# Sequence changes in a minibinder against a DUF1788 protein

The target was a bacterial DUF1788 domain-containing protein, possibly a single domain of it, and the starting design was a minibinder of 63 residues.

Target sequence: MSSLESTFELLRSQLKGTDALNPAKSDPVFYFIHAPEETLELKQKLPLWAAKLRQDDLQVQTASMAELAWKIIDQSGRWESWLEAEPDAEPTEINSAMRDVLRGDDGLIGEVAALVSEPVENRVLFLTDTGLLHPYFRVRTLESGLHDRVKVPMVIFYPGKRSGQYGLKFLGFYSVDGNYRSTLVGGTA

Starting design: MTREERIISYIKLFKNFVKGQGPEKITKSEIELFKAFVQNESEKVKKEALEIFDEALKEIKKR

Backbone model:
């Protein structure tokens, strides 16, 4: 059994547990940790994994963090002006503007909250492309902003590795981002 | 702007982040994430993305 497949079977077992679907418990957030170079294989397997979970009577919805971010950027009306300014602008200026748009008025956190804040029986969200927003928006910012707002089990696919019991290293070599309290699957060795 | 144009513009903006010395650097690992993201796009989009990735890898090697 491949590393990804064994990680999925552990996730599947966790999602079948009664507490995973109980909105009265703490936020049901799961991190599926995988190597960055496994991302293509992972994305090819996601439809198959969703089909397996549907056999378990789970309703899988998939959302891309990158596409949610584009929705916000489109609604801001700022995209074309950023592209026109880019050749002559200081890079930190555009990066700061993009972060402000993604975080304003609940921003990207609010878009994800809209998918998970109302309980839906047997619904599971697969949240993908989380690594594509680094460094503009960190997964830890999302988790902090969703505190007590997750009523639908949410699986965050995280390209990186574990560091200790509660730490994650984005891409395996950025500084440890510690104190993850959510369920972690995969990312060993 | 079409979806294809937006994807390429986003990748270009991210590449210029490496060139412009943002707080984080693009890496080979991050390029793998973008490759997976565009896997189902047209051959035109994938070709343009590869050209951008080649430029980004050159910038990384200079450091």
């Amino acid at each position: 059994m491949s590393s990804l497949e064994s990680t999925f079977e552990l996730l599947r077992s966790q999602l079948k547990g009664t507490d995973a679907l109980n909105p009265a418990k703490s936020d049901p957030v799961f991190y599926f940790i995988h190597a960055p170079e496994e991302t293509l294989e992972l994305k090819q397997k996601l439809p198959l994994w969703a089909a397996k979970l549907r056999q378990d009577d789970l309703q899988v919805q998939t959302a891309s963090m990158a596409e949610l971010a584009w929705k916000i950027i489109d609604q801001s009306g700022r995209w074309e002006s950023w592209l026109e300014a880019e050749p002559d602008a200081e890079p930190t200026e555009i990066n700061s503007a993009m972060r402000d748009v993604l975080r304003g008025d609940d921003g990207l956190i609010g878009e994800v909250a809209a998918l998970v804040s109302e309980p839906v029986e047997n619904r599971v969200l697969f949240l993908t492309d989380t690594g594509l927003l680094h460094p503009y928006f960190r997964v830890r910012t999302l988790e902090s902003g969703l505190h007590d707002r997750v009523k639908v089990p949410m699986v965050i696919f995280y390209p990186g590795k574990r560091s200790g019991q509660y730490g994650l290293k984005f891409l395996g070599f950025y500084s440890v981002d510690g104190n993850y309290r959510s369920t972690l699957v995969g990312g060993t060795a | 702007m079409t979806r294809e144009e937006r994807i390429i513009s986003y990748i270009k903006l991210f590449k210029n982040f490496v060139k412009g010395q943002g707080p984080e650097k693009i890496t080979k690992s991050e390029i793998e994430l973008f490759k997976a993201f565009v896997q189902n796009e047209s051959e035109k989009v994938k070709k343009e993305a590869l050209e951008i990735f080649d430029e980004a890898l050159k910038e990384i090697k200079k450091r």

The binder lay against the target mainly through two helices. On its first helix, Arg3 and Arg6 formed salt bridges with the target's Glu67 and Asp74, while Ile7, Tyr10 and Leu13 covered a hydrophobic surface around the target's Trp70 and Trp79. On its second helix, Leu33, Phe34, Ala36 and Phe37 faced a patch that included the target's Thr39, Leu40, Gly131 and Leu132.

All structures and binding outcomes here were predicted by a model, and none was measured. Each mutant was made from, and compared with, the working design, meaning the best one up to that point.

## 1. F37Q

Replacing Phe37 with glutamine gave a predicted loss. From the binder's second helix, the ring had rested against the target's Ala66, Trp70, Asp129 and Leu132. The model could not place the mutant reliably, and it was dropped. A polar amide is probably a poor substitute for an aromatic ring in this largely nonpolar site.

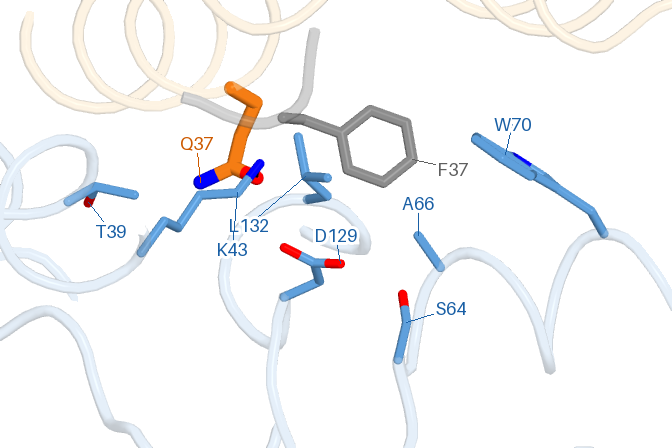
F37Q, with the old side chain in gray, the new one in orange, and target residues including Ala66, Trp70 and Leu132 in blue. The close-ups each come from a single predicted structure, whose polar contacts are dashed; the text follows the consensus of the predictions, so the two can differ.

## 2. M1Q and L33F

With M1Q and L33F together, the binder ranked lower. Its terminal Met1 had touched the target's Trp79, and Leu33 had sat against the target's Thr39 and Gly131. The mutant's position was uncertain. Losing a hydrophobic contact or crowding the second helix could each explain the result, and neither change was kept.

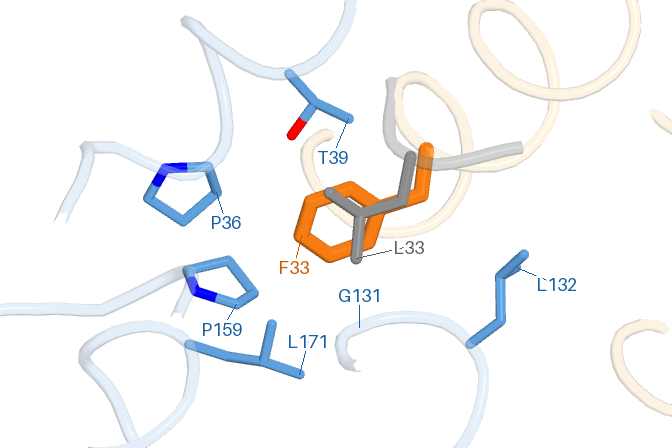
L33F beside target residues Pro36, Thr39, Gly131 and Leu132.

## 3. P23W

The P23W mutant was less likely to bind, by the model. Pro23 lay in the loop between the two binder helices and had no consistent contact with the target, so contacts do not explain the loss. The proline may have helped shape the loop. No dependable binding mode emerged, and the starting design stayed.

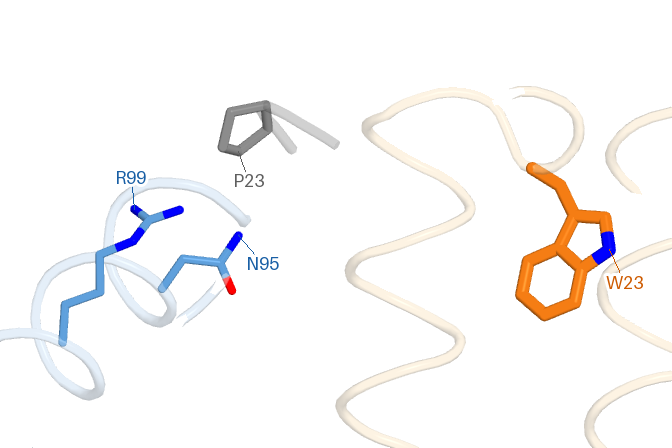
P23W laid onto the earlier design's pose, with target residues Asn95 and Arg99.

## 4. N40D

N40D produced a predicted gain. Asn40, on the binder's second helix, had made no lasting contact, whereas aspartate packed against the target's Lys43 and formed a salt bridge with it. The two side chains are nearly the same size, so the added negative charge is the likely cause.

Elsewhere, the binder's Tyr10, Lys19 and Lys25 picked up contacts with the target's Met98, Pro87 and Phe173, respectively, while its Ser29 left the target's Pro36. This mutant became the working design.

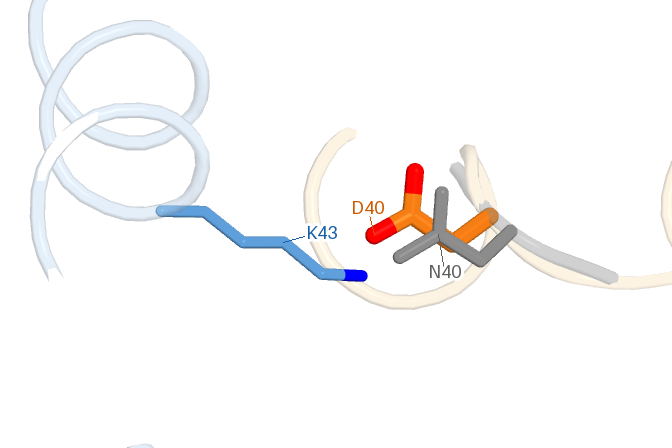
N40D and the target's Lys43.

## 5. N16R and L33E

Combining N16R with L33E was expected to reduce affinity sharply. The binder's Asn16 had hydrogen-bonded to the backbone of the target's Glu86, and its Leu33 had nestled among the target's Pro36, Thr39, Gly131 and Pro159. Burying a carboxylate there would plausibly be costly, although this mutant, which had no reliable placement, could not separate the two changes. Both were discarded.

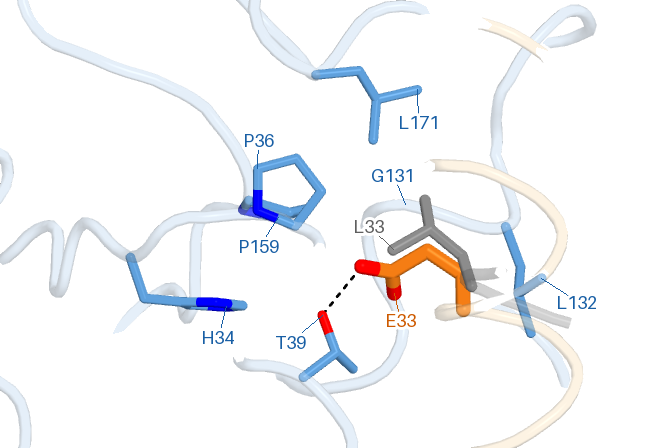
L33E among target residues Pro36, Thr39, Gly131 and Pro159.

## 6. R6K, F17Y, I26V and L33P

The mutant carrying R6K, F17Y, I26V and L33P ranked higher. On the first helix, Lys6 preserved the salt bridge to the target's Asp74 but no longer reached Trp70. Tyr17 stayed on the target's Pro135 and traded Asn95 for His134. In the binder's loop, Val26 gave up the contacts that isoleucine had made with the target's Phe173 and Tyr174. Pro33 retained only the target's Gly131, while nearby the binder's Ser29 and Glu30 packed against the target's Pro36 and Phe173.

Proline often strains a helix, but is easier to accommodate near its start, and its compact ring may have let this one settle differently. No single change can be credited, and all four entered the working design.

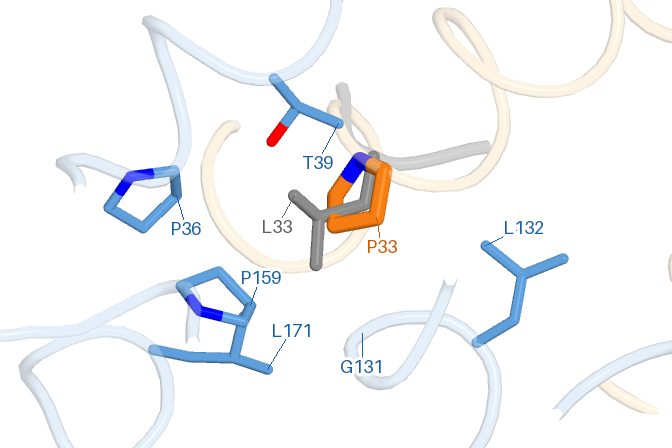
L33P with target residues Pro36, Thr39, Gly131 and Pro159.

## 7. G20S

G20S left the ranking essentially unchanged. Gly20, toward the end of the binder's first helix, had only grazed the target's Pro91, and serine packed against it. Meanwhile, a backbone hydrogen bond from the binder's Leu13 to the target's Tyr136 disappeared. The small side chain seemed to fit without adding much, and it was not adopted.

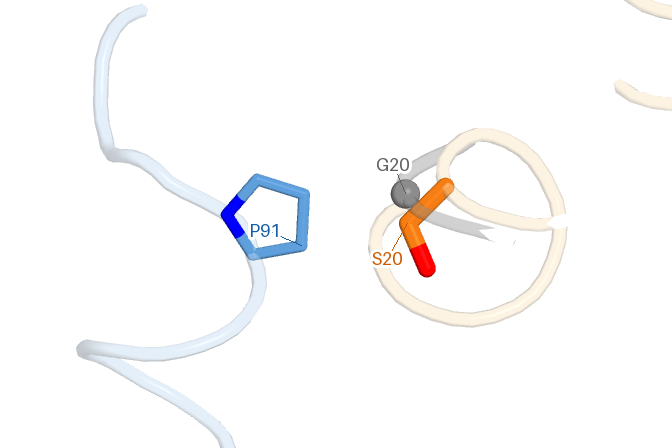
G20S next to the target's Pro91.

## 8. L13F and N16R

Together, L13F and N16R gave no clear predicted gain or loss. Like leucine, Phe13 contacted the target's Trp79, Trp82, Leu83, Glu86 and Ile94. It also reached Met98, but lacked the backbone hydrogen bond to Tyr136. Arg16 bonded to the backbone of the target's Glu86 and Pro87, while the binder's Tyr10 lost touch with Trp79. These exchanges may have offset each other, and the working design stood.

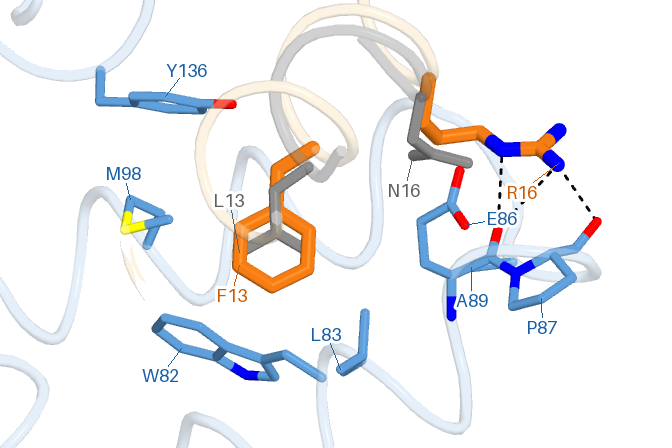
L13F and N16R with target residues including Trp82, Leu83, Glu86, Pro87 and Met98.

## 9. K6N

After K6N, the binder was about as likely to bind as before, by the model. Asparagine gave up the salt bridge to the target's Asp74, but hydrogen-bonded to Trp79 and packed against Trp70. The binder's Met1 and Tyr17 gained hydrogen bonds, while its Ser9 and Tyr10 lost some packing. A positive charge thus seemed dispensable here when other polar contacts replaced it. Lysine was retained.

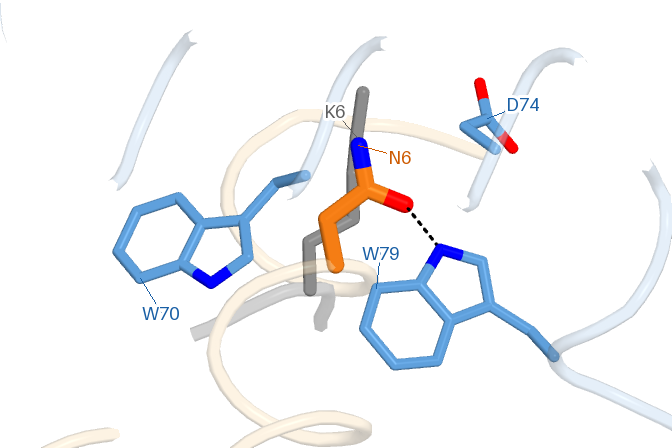
K6N with target residues Trp70, Asp74 and Trp79.

## 10. N16R and E32Y

Pairing N16R with E32Y made little difference to the ranking. Arg16 kept the hydrogen bond to the backbone of the target's Glu86 and added one to that of Ala89. On the binder's second helix, Glu32 had touched the target's Pro36, and tyrosine extended to Glu37 as well. The binder's Leu13 again lost its bond to the target's Tyr136. The extra contacts brought no evident net benefit, and neither change went forward.

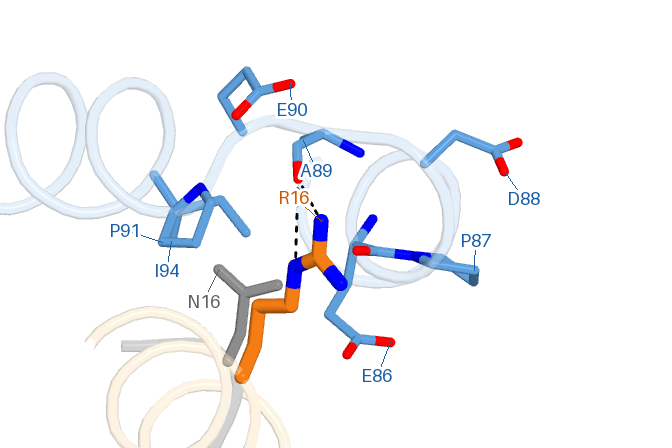
N16R beside the target's stretch from Glu86 to Pro91.

## 11. K6R, N16K, E24K and P33M

A large predicted loss followed K6R, N16K, E24K and P33M, and the set was rejected. In the working design, Lys6 had paired with the target's Asp74, Asn16 had bonded to its Glu86 backbone, Pro33 had lain on its Gly131, and the loop residue Glu24 had no regular partner.

The model found no convincing arrangement for the mutant. Arginine had served at position 6 earlier, so suspicion falls more on the added lysines or the longer side chain at 33, without singling out any one.

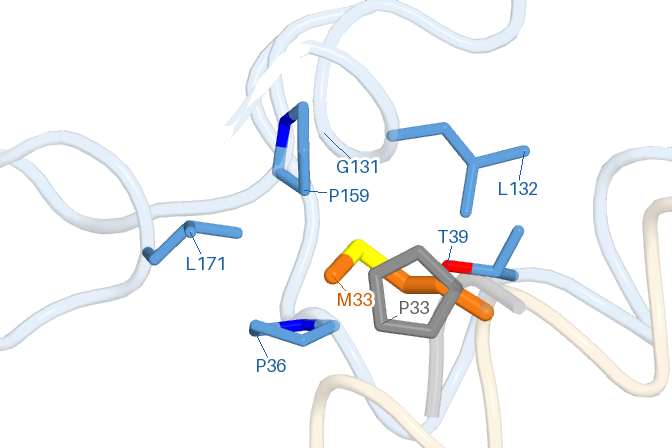
P33M near target residues Pro36, Thr39, Gly131 and Leu132.

## 12. L13F and F34Y

L13F with F34Y was expected to enhance affinity. Phe13 again added the target's Met98 to its hydrophobic neighbors and lost the bond to Tyr136. Tyr34, on the second helix, kept phenylalanine's packing against the target's Leu132 and gained hydrogen bonds to the backbone of Leu132 and His134. The binder's Lys6, Tyr10 and Phe14 shed some packing.

A tyrosine hydroxyl can satisfy exposed backbone groups while its ring stays in place. Since L13F had been neutral alongside N16R, F34Y is the more tempting explanation, but it was never tested alone. Both changes joined the working design.

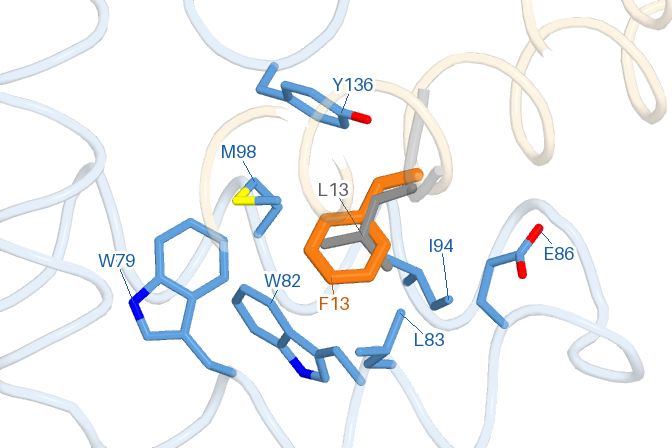
L13F among target residues Trp79, Trp82, Leu83, Ile94 and Met98.

## 13. E32Y

On its own, E32Y ranked far worse. Glu32 had lain against the target's Pro36 and Glu37, but the binder shifted and Tyr32 landed on the target's Trp79 and Leu83, a surface previously held by the first helix. An exposed aromatic ring may have encouraged a competing orientation. The same change had been tolerated in mutant 10, so its effect apparently depended on the surrounding sequence. Glutamate stayed.

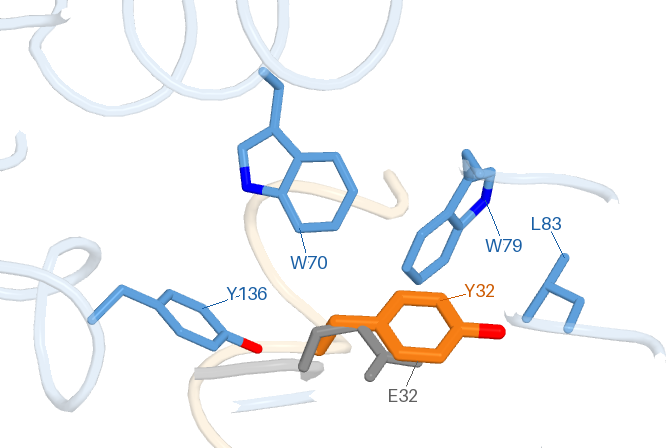
E32Y, with the old binder laid onto the new pose, near target residues Trp70, Trp79, Leu83 and Tyr136.

## 14. K6E, K12R, F14L and Q39A

With K6E, K12R, F14L and Q39A, the binder was much less likely to bind, by the model. Its Lys6 had paired with the target's Asp74, Lys12 had rested on Glu86, Phe14 had skimmed the His134 to Tyr136 loop, and Gln39 had contacted Leu40.

Repulsion between the new Glu6 and the target's Asp74 is a plausible cause, consistent with neutral asparagine being tolerated. However, the mutant's placement was unresolved, and the other changes may have contributed. None was kept.

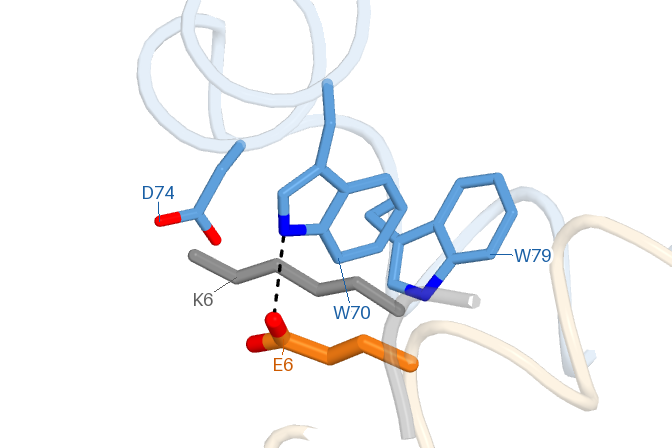
K6E with target residues Trp70, Asp74 and Trp79.

## 15. T27S

T27S ranked level with the working design. Either residue at this binder loop position only brushed the target's Phe173, so the lost methyl group probably mattered little. New backbone hydrogen bonds from the binder's Ala36 and Phe37 to the target's Lys43 did not lift the ranking, and threonine remained.

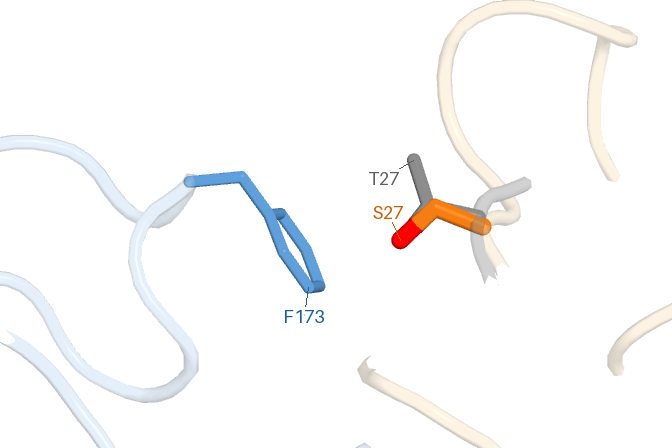
T27S near the target's Phe173.

## 16. N16R

N16R alone was expected to leave affinity much the same. Asn16 had bonded to the backbone of the target's Glu86 and Ala89. Arginine bonded to that of Glu86 and Pro87, formed a salt bridge with Glu86 and packed against Pro91. An exposed salt bridge may barely repay the cost of ordering a long side chain, and the change was not kept. Its neutrality also points toward L33E as the problem in mutant 5.

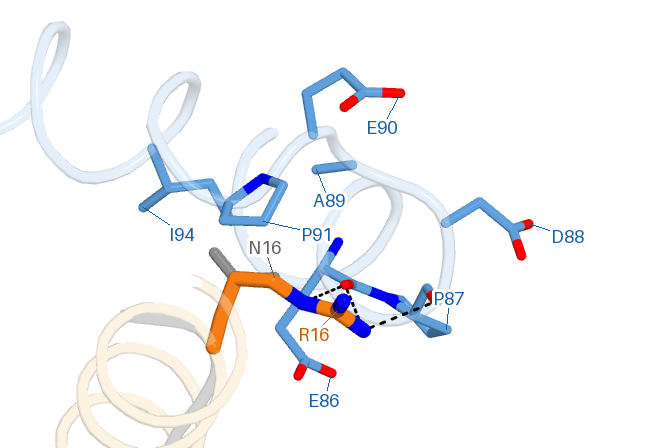
N16R with target residues including Glu86, Pro87, Ala89 and Pro91.

## The final design and what the target favored

The best design was mutant 12, carrying R6K, L13F, F17Y, I26V, L33P, F34Y and N40D. It ranked far higher than the start, and its interface was predicted with confidence.

Final design: MTREEKIISYIKFFKNYVKGQGPEKVTKSEIEPYKAFVQDESEKVKKEALEIFDEALKEIKKR

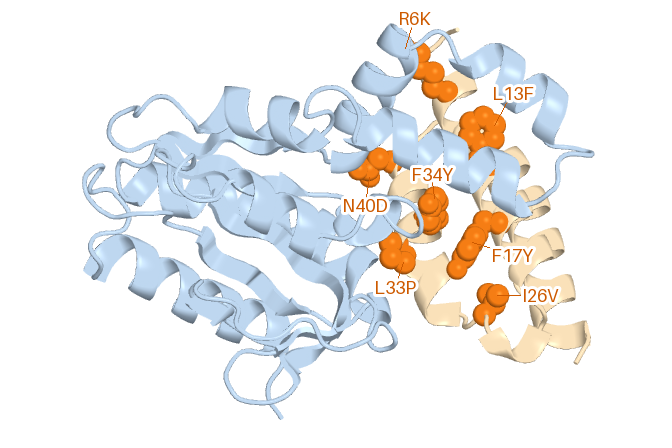
The final complex, with the target in pale blue, the binder in pale orange and the side chains that differ from the start as orange spheres.

The predictions favored a hydrophobic center with polar partners around it. Binder Tyr10 and Phe37 supplied rings against the target's Trp70 and Leu132, and leucine or phenylalanine at position 13 covered the site around the target's Trp79 and Trp82. Tyrosines at 17 and 34 suited the target's Leu132 to Pro135 stretch, and a compact proline suited position 33, although each arrived with other changes.

At the edges, the clearest preference was for an acidic residue at binder position 40, facing the target's Lys43. Position 6 accepted a basic or neutral polar side chain near the target's Asp74, and position 16 accepted asparagine or arginine.

The predictions argued against glutamine at binder position 37, tryptophan in place of Pro23 and, in the final sequence, tyrosine at 32. Less certainly, since these came only in combinations, they disfavored an acid at 6 and phenylalanine, methionine or glutamate at 33.